# Mutating a minibinder against a Sinorhizobium DUF982 protein

The target is a DUF982 domain-containing protein from Sinorhizobium. Its binding site spans helices and a connecting loop, where hydrophobic side chains lie among arginines and acidic residues.

Target sequence: MFNPEMIWMLPVSLRPRDGTEHIFSTVNDALDFLEADWSLRRGRKHNRAVQACRRALNRVTPVAIAREAFIDACLEAGMTVDVMEPQVIRSGSGGQRSIA

Starting binder, 93 residues: SGDDDDDLRKYRIPLKIDPDSPNLKEDLKKELAEIFFLEDENIASVEIEKEGDTLKVILTLLFLAPGRVYNMIAYLIEFDGKPYFQIEEFFLQ

Predicted starting complex, target first:
Amino acid sequence: MFNPEMIWMLPVSLRPRDGTEHIFSTVNDALDFLEADWSLRRGRKHNRAVQACRRALNRVTPVAIAREAFIDACLEAGMTVDVMEPQVIRSGSGGQRSIA
Amino acid sequence: SGDDDDDLRKYRIPLKIDPDSPNLKEDLKKELAEIFFLEDENIASVEIEKEGDTLKVILTLLFLAPGRVYNMIAYLIEFDGKPYFQIEEFFLQ
Repeated sequence: MFNPEMIWMLPVSLRPRDGTEHIFSTVNDALDFLEADWSLRRGRKHNRAVQACRRALNRVTPVAIAREAFIDACLEAGMTVDVMEPQVIRSGSGGQRSIA
Repeated sequence: SGDDDDDLRKYRIPLKIDPDSPNLKEDLKKELAEIFFLEDENIASVEIEKEGDTLKVILTLLFLAPGRVYNMIAYLIEFDGKPYFQIEEFFLQ
């Protein structure tokens, strides 16, 4: 199974102070936001998130760690973050649960 | 199956620690925090269990978002005389 954009099974919804909701479901989209669309102060957690996302894209850090680092950076910047934990629907071959 | 858990078995991370250190838990906590870019508070516990000739390492990770607790199960292995951290499972508790 190939995952070229490193999909997060638990999407992240965030709301900057201007009110526009953004939903992130891949490591690549989060890294783009951190680097290209980030208009806020770049604190310590911003740098950690950038590095964690880059390492996840290079398959040397689990994608869930990158997601948590991204959430931390957004919280440091004063955004509202909502992390949904939807139950994974079962496949036809047996029951499966959501795995972070 | 073909989910993200299969990719974790390819994570063989070289370590600088001494596996025979009398402070192995603390040494692991410090080095893994550096490798994963985590704060000390993110690693709530490190447990080590002997399994034959290998050591099983169980991490409990805490993140600021409400109530998220992760468990990581890994093995401290040796290859070519050098220690590695091999991740087997990483899941939300």

All structures and changes in binding described here are predictions, not measurements. Mutations are always in the binder, and each variant is built on and compared with the current lead, initially the starting design.

## The binder's loops and N-terminal end

E39P/F63R/L64G is predicted to impair binding. In the lead, binder E39 forms salt bridges with target R44 and R48, while binder F63 and L64 rest on target E68 and D72, respectively. The variant cannot be placed confidently, and the three mutations cannot be judged separately.

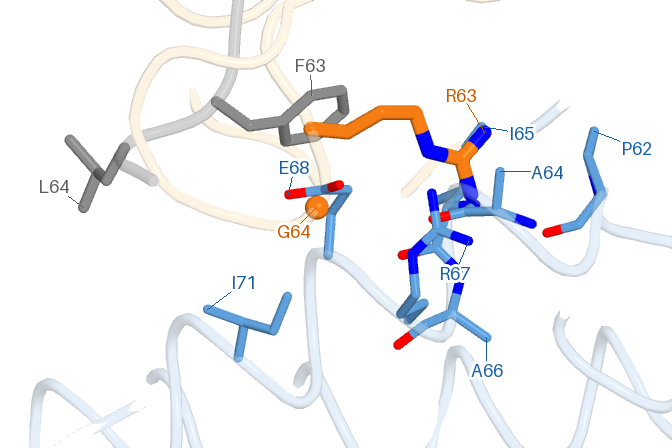
F63R and L64G laid onto the earlier pose near target I65, E68 and I71, with old side chains gray, new ones orange and target residues blue. In every panel, a dashed line is a polar contact in that particular model; the discussion ignores those that don't recur across predictions.

With D4F/K10N, predicted affinity rises, and this variant becomes the current lead. Neither new side chain makes a steady contact, so the benefit may be indirect. The binder shifts, bringing its D3 against target A64 and its D5 and D7 to target R59, while its Y11 leaves target T61 and P62.

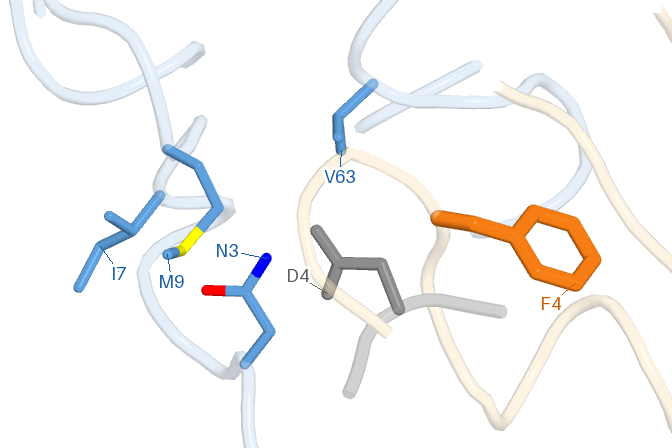
D4F with target N3, I7, M9 and V63.

V69Y/Q93V is predicted to be neutral, and the lead stays. Neither position, in strand 3 or at the C-terminus, steadily touches the target before or after.

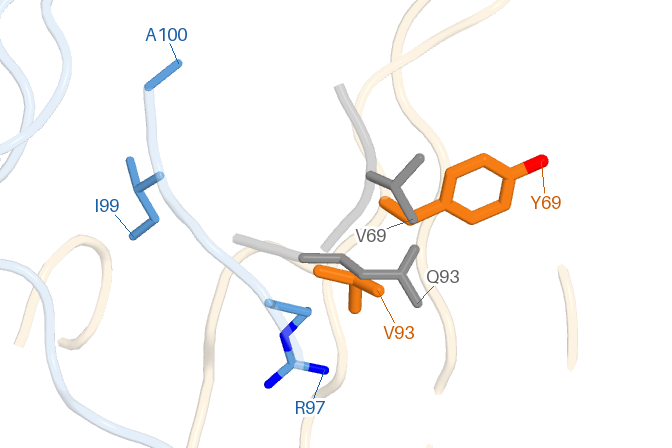
V69Y and Q93V with target R97, I99 and A100.

## Helix 2 and the sheet

D3S/F36M/Q93E is strongly disfavored by the calculation, and no reliable pose emerges. In the lead, binder D3 hydrogen-bonds to the backbone of target M9, and binder F36 in helix 2 covers target T61, P62 and I65. Replacing that ring with flexible methionine is a plausible cause, but D3S could contribute.

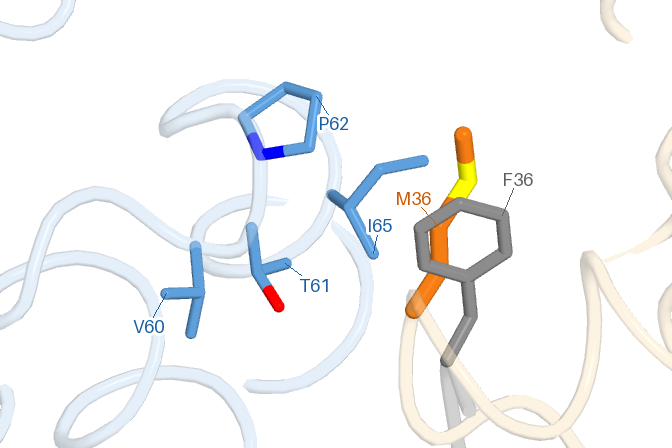
F36M with target V60, T61, P62 and I65.

For F63V/R68K/Q93R, predicted binding is much weaker, again without a dependable pose. The lead's F63 and R68 both lie against target E68, the arginine forming a salt bridge. Lysine keeps the charge, but valine offers far less surface than phenylalanine; the individual effects are unresolved.

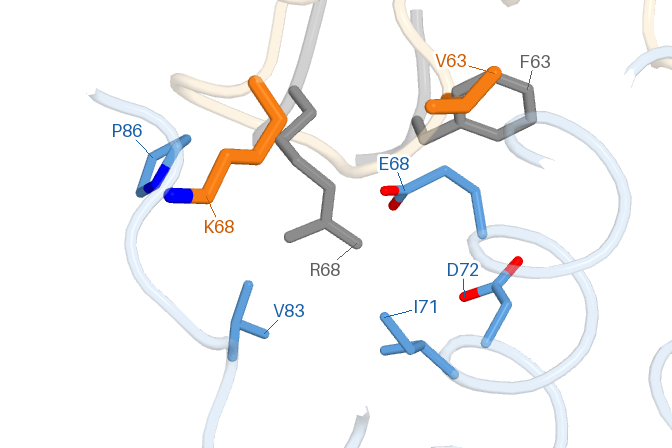
F63V and R68K with target E68, I71, D72 and V83.

I35V leaves predicted affinity essentially unchanged and is not kept. This helix 2 residue hydrogen-bonds to target R55 through its backbone, which valine does equally. Binder D7 stops packing on target R59, at no evident cost.

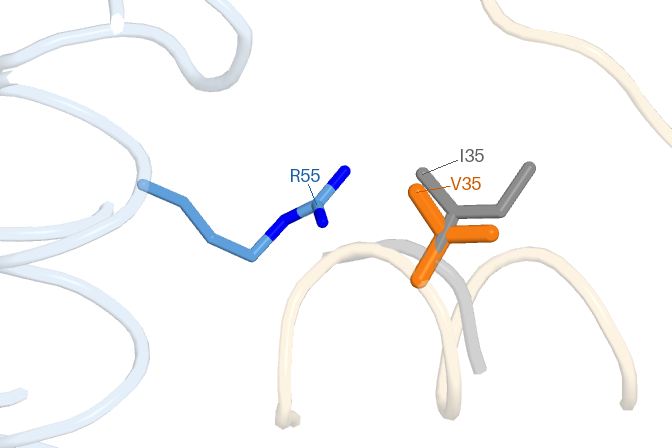
I35V with target R55.

Y70E is predicted to be deleterious. In strand 3, binder Y70 packs on target A64 and E68 and hydrogen-bonds to target R67 and E68. Glutamate holds none of these contacts, the pose moves, and binder F90 leaves target I65. Losing the ring and placing a negative charge near target E68 probably both hurt.

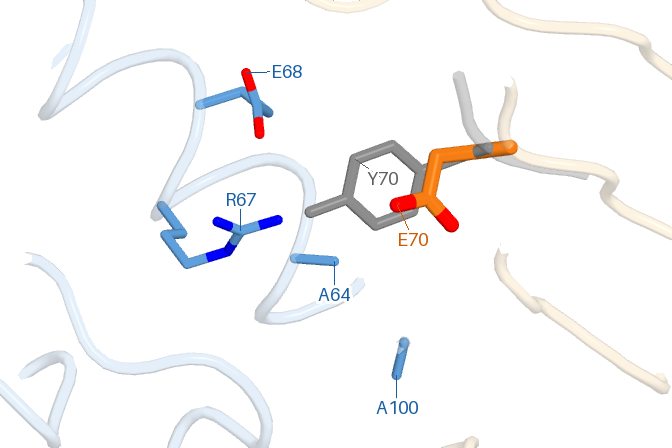
Y70E with target A64, R67 and E68.

## Around target R59 to E68

D7W/Q93E is predicted to be neutral, so the lead stands. In helix 1, tryptophan trades the salt bridge to target R59 for packing on target M6 and R59 and a hydrogen bond to the latter's backbone. Binder E93 makes no steady contact. Losses elsewhere, including binder D5's salt bridge, may offset the added packing.

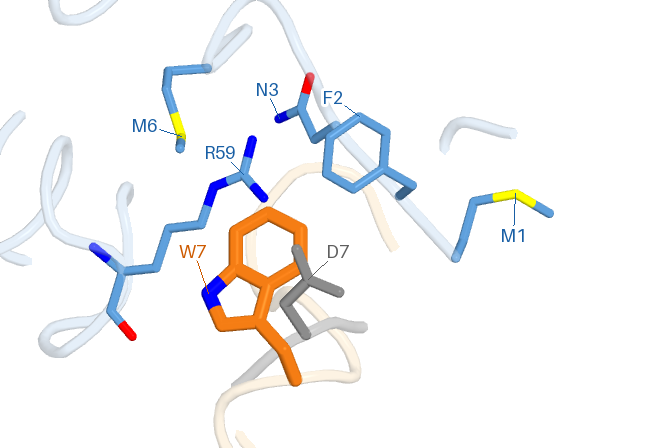
D7W with target M1, F2, M6 and R59.

Predicted affinity falls with F36W/E39A/F90V. Binder W36 retains the old ring's contacts and adds a hydrogen bond to the backbone of target V60. However, binder A39 cannot form salt bridges with target R44 and R48, and binder V90 only grazes the target P62/A64/I65 surface that phenylalanine covers. The pose also shifts, so the loss cannot be assigned to tryptophan.

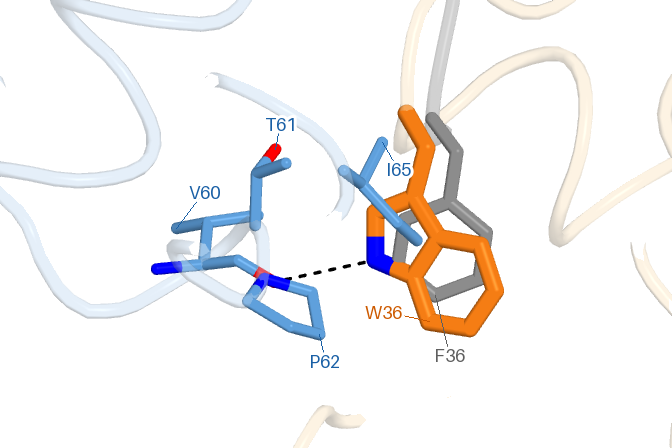
F36W with target V60, T61, P62 and I65.

F36A alone is predicted to impair binding severely, leaving no trustworthy pose. A methyl group cannot replace the ring on target T61, P62 and I65, which suggests that this packing anchors the interface.

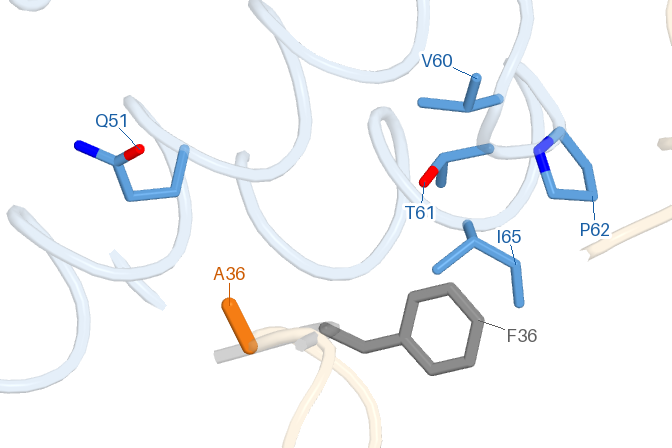
F36A with target T61, P62 and I65.

R68N/V69P makes little difference to predicted binding and is set aside. Asparagine loses the salt bridge to target E68, and proline, like valine, makes no steady contact. In the shifted pose, binder Y70 loses its hydrogen bonds, but binder F63 gains target A64 and I65, and the backbone of binder L64 bonds to target E68. These new contacts may compensate.

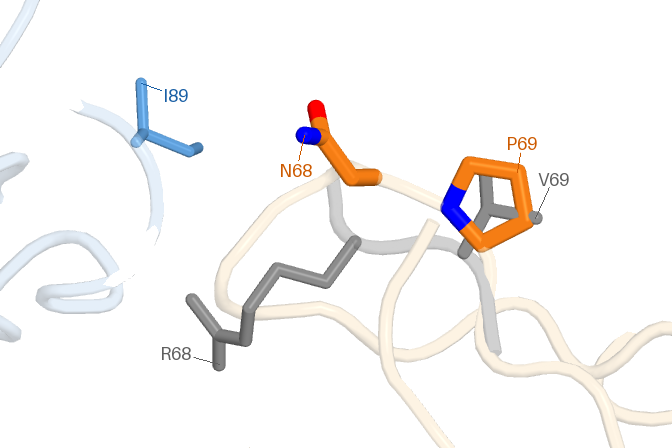
R68N and V69P near target I89, with the old binder laid onto the new pose.

L38M/V69A/F90S is heavily disfavored by the calculation, and its placement is uncertain. In the lead, binder L38 only brushes the target and V69 has no steady contact, whereas F90 in strand 4 covers target P62, A64 and I65. Small, polar serine on that hydrophobic patch is the likeliest cause, though it is not tested alone.

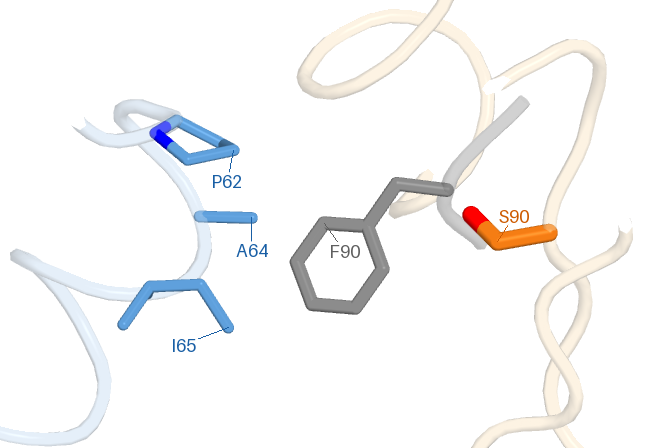
F90S with target P62, A64 and I65.

## The flanks of the interface

With I35M, predicted binding is weaker. The backbone hydrogen bond to target R55 survives, but binder L8 and Y11 lose their packing on target V60. Since valine is tolerated here, a compact, β-branched side chain may support the neighboring packing better than methionine.

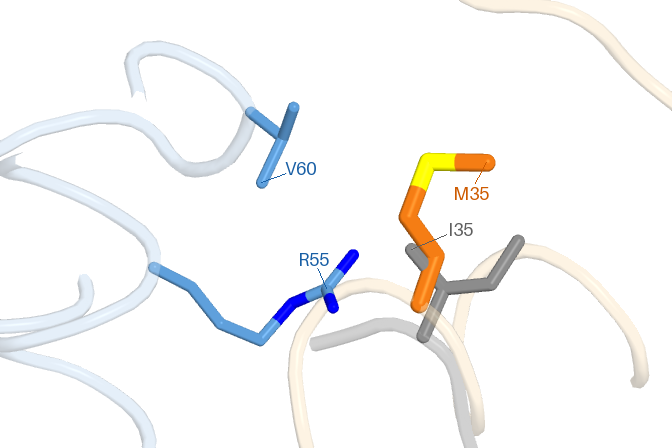
I35M with target R55 and V60.

D3R/D7L/N71L is predicted to be neutral and is not adopted. Binder R3 gives up the contacts with target M9 and A64, binder L7 packs on target R59 without a salt bridge, and binder position 71 remains unengaged. As the pose shifts, binder D5 loses its salt bridge and binder L64 reaches target L75. The N-terminal charge pairs thus seem replaceable.

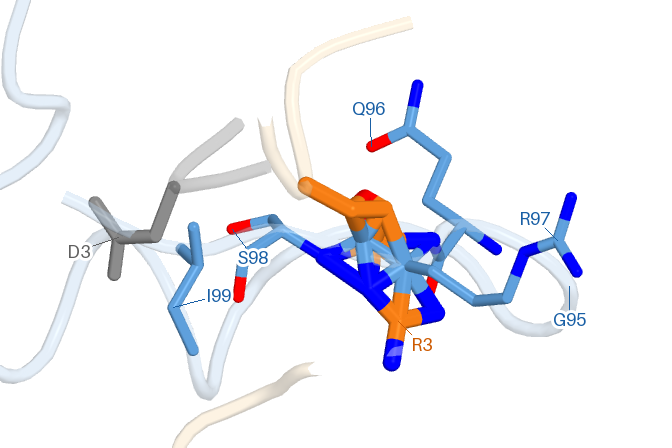
D3R near target Q96, R97 and S98, with the old binder laid onto the new pose.

F63L/F91M is disfavored by the calculation. In strand 2, leucine still packs on target E68, and binder position 91 has no steady contact either way. The pose shifts and even gains contacts, including binder L64 on target D72, so the contacts do not explain this result.

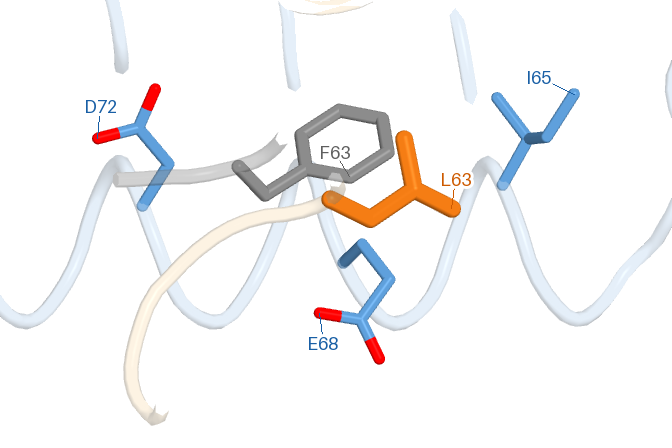
F63L with target I65, E68 and D72.

F37L is predicted to improve binding and becomes the current lead. In the loop after helix 2, leucine keeps the packing on target Q51 and R55, adds target A52, and makes a backbone hydrogen bond to target R48. The smaller side chain probably lets the loop sit closer to this target helix.

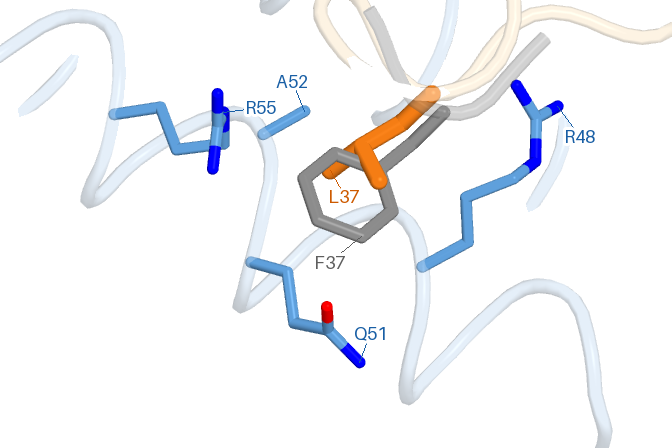
F37L with target R48, Q51, A52 and R55.

D6E/I35V/P66T is favored by the calculation and is carried forward. Binder D6 and P66 have no steady contacts in the lead. Now the longer E6 packs on target M1 and hydrogen-bonds to its backbone. Binder T66, with a hydroxyl that proline lacks, hydrogen-bonds to target E68, packs on target E68 and I71, and bonds through its backbone to target R97. Binder V35 keeps its bond to target R55. Because I35V alone is neutral, the other two are the likelier contributors, though neither is isolated.

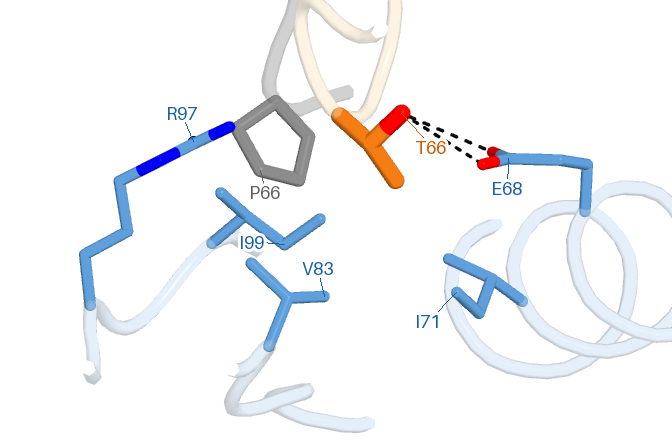
P66T with target E68, I71, V83 and R97.

## What the target wants from a binder

The best design is D4F/D6E/K10N/I35V/F37L/P66T. Its predicted binding is much stronger than the starting design's, and its interface is modelled with confidence.

Final sequence: SGDFDEDLRNYRIPLKIDPDSPNLKEDLKKELAEVFLLEDENIASVEIEKEGDTLKVILTLLFLATGRVYNMIAYLIEFDGKPYFQIEEFFLQ

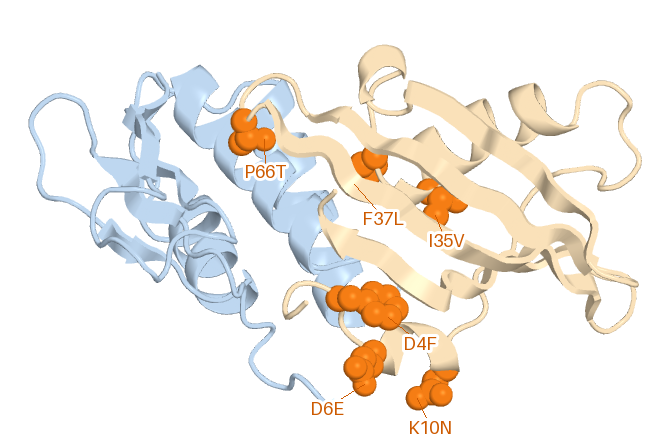
The final complex, with the target pale blue, the binder pale orange and side chains that differ from the start as orange spheres.

The predictions favor aromatic cover for the target surface formed by T61, P62, A64 and I65, supplied by binder F36 and F90. Binder Y70 adds packing and hydrogen bonds at target R67 and E68. Single mutations support F36 and Y70; the case for F90, and for keeping F63, rests on combined changes.

On one flank, the predictions favor leucine at binder position 37 against target Q51, A52 and R55, with isoleucine or valine at 35. The acidic binder E39 suits target R44 and K45, although its contribution is not isolated. Binder T66 at target E68 and I71, and binder E6 at target M1, are favored in combination. The charges at binder positions 3, 7 and 68 appear dispensable when other contacts form.

The calculations argue against alanine at binder position 36, glutamate at 70 and methionine at 35, and more tentatively against small side chains at 90 or replacing the ring at 63.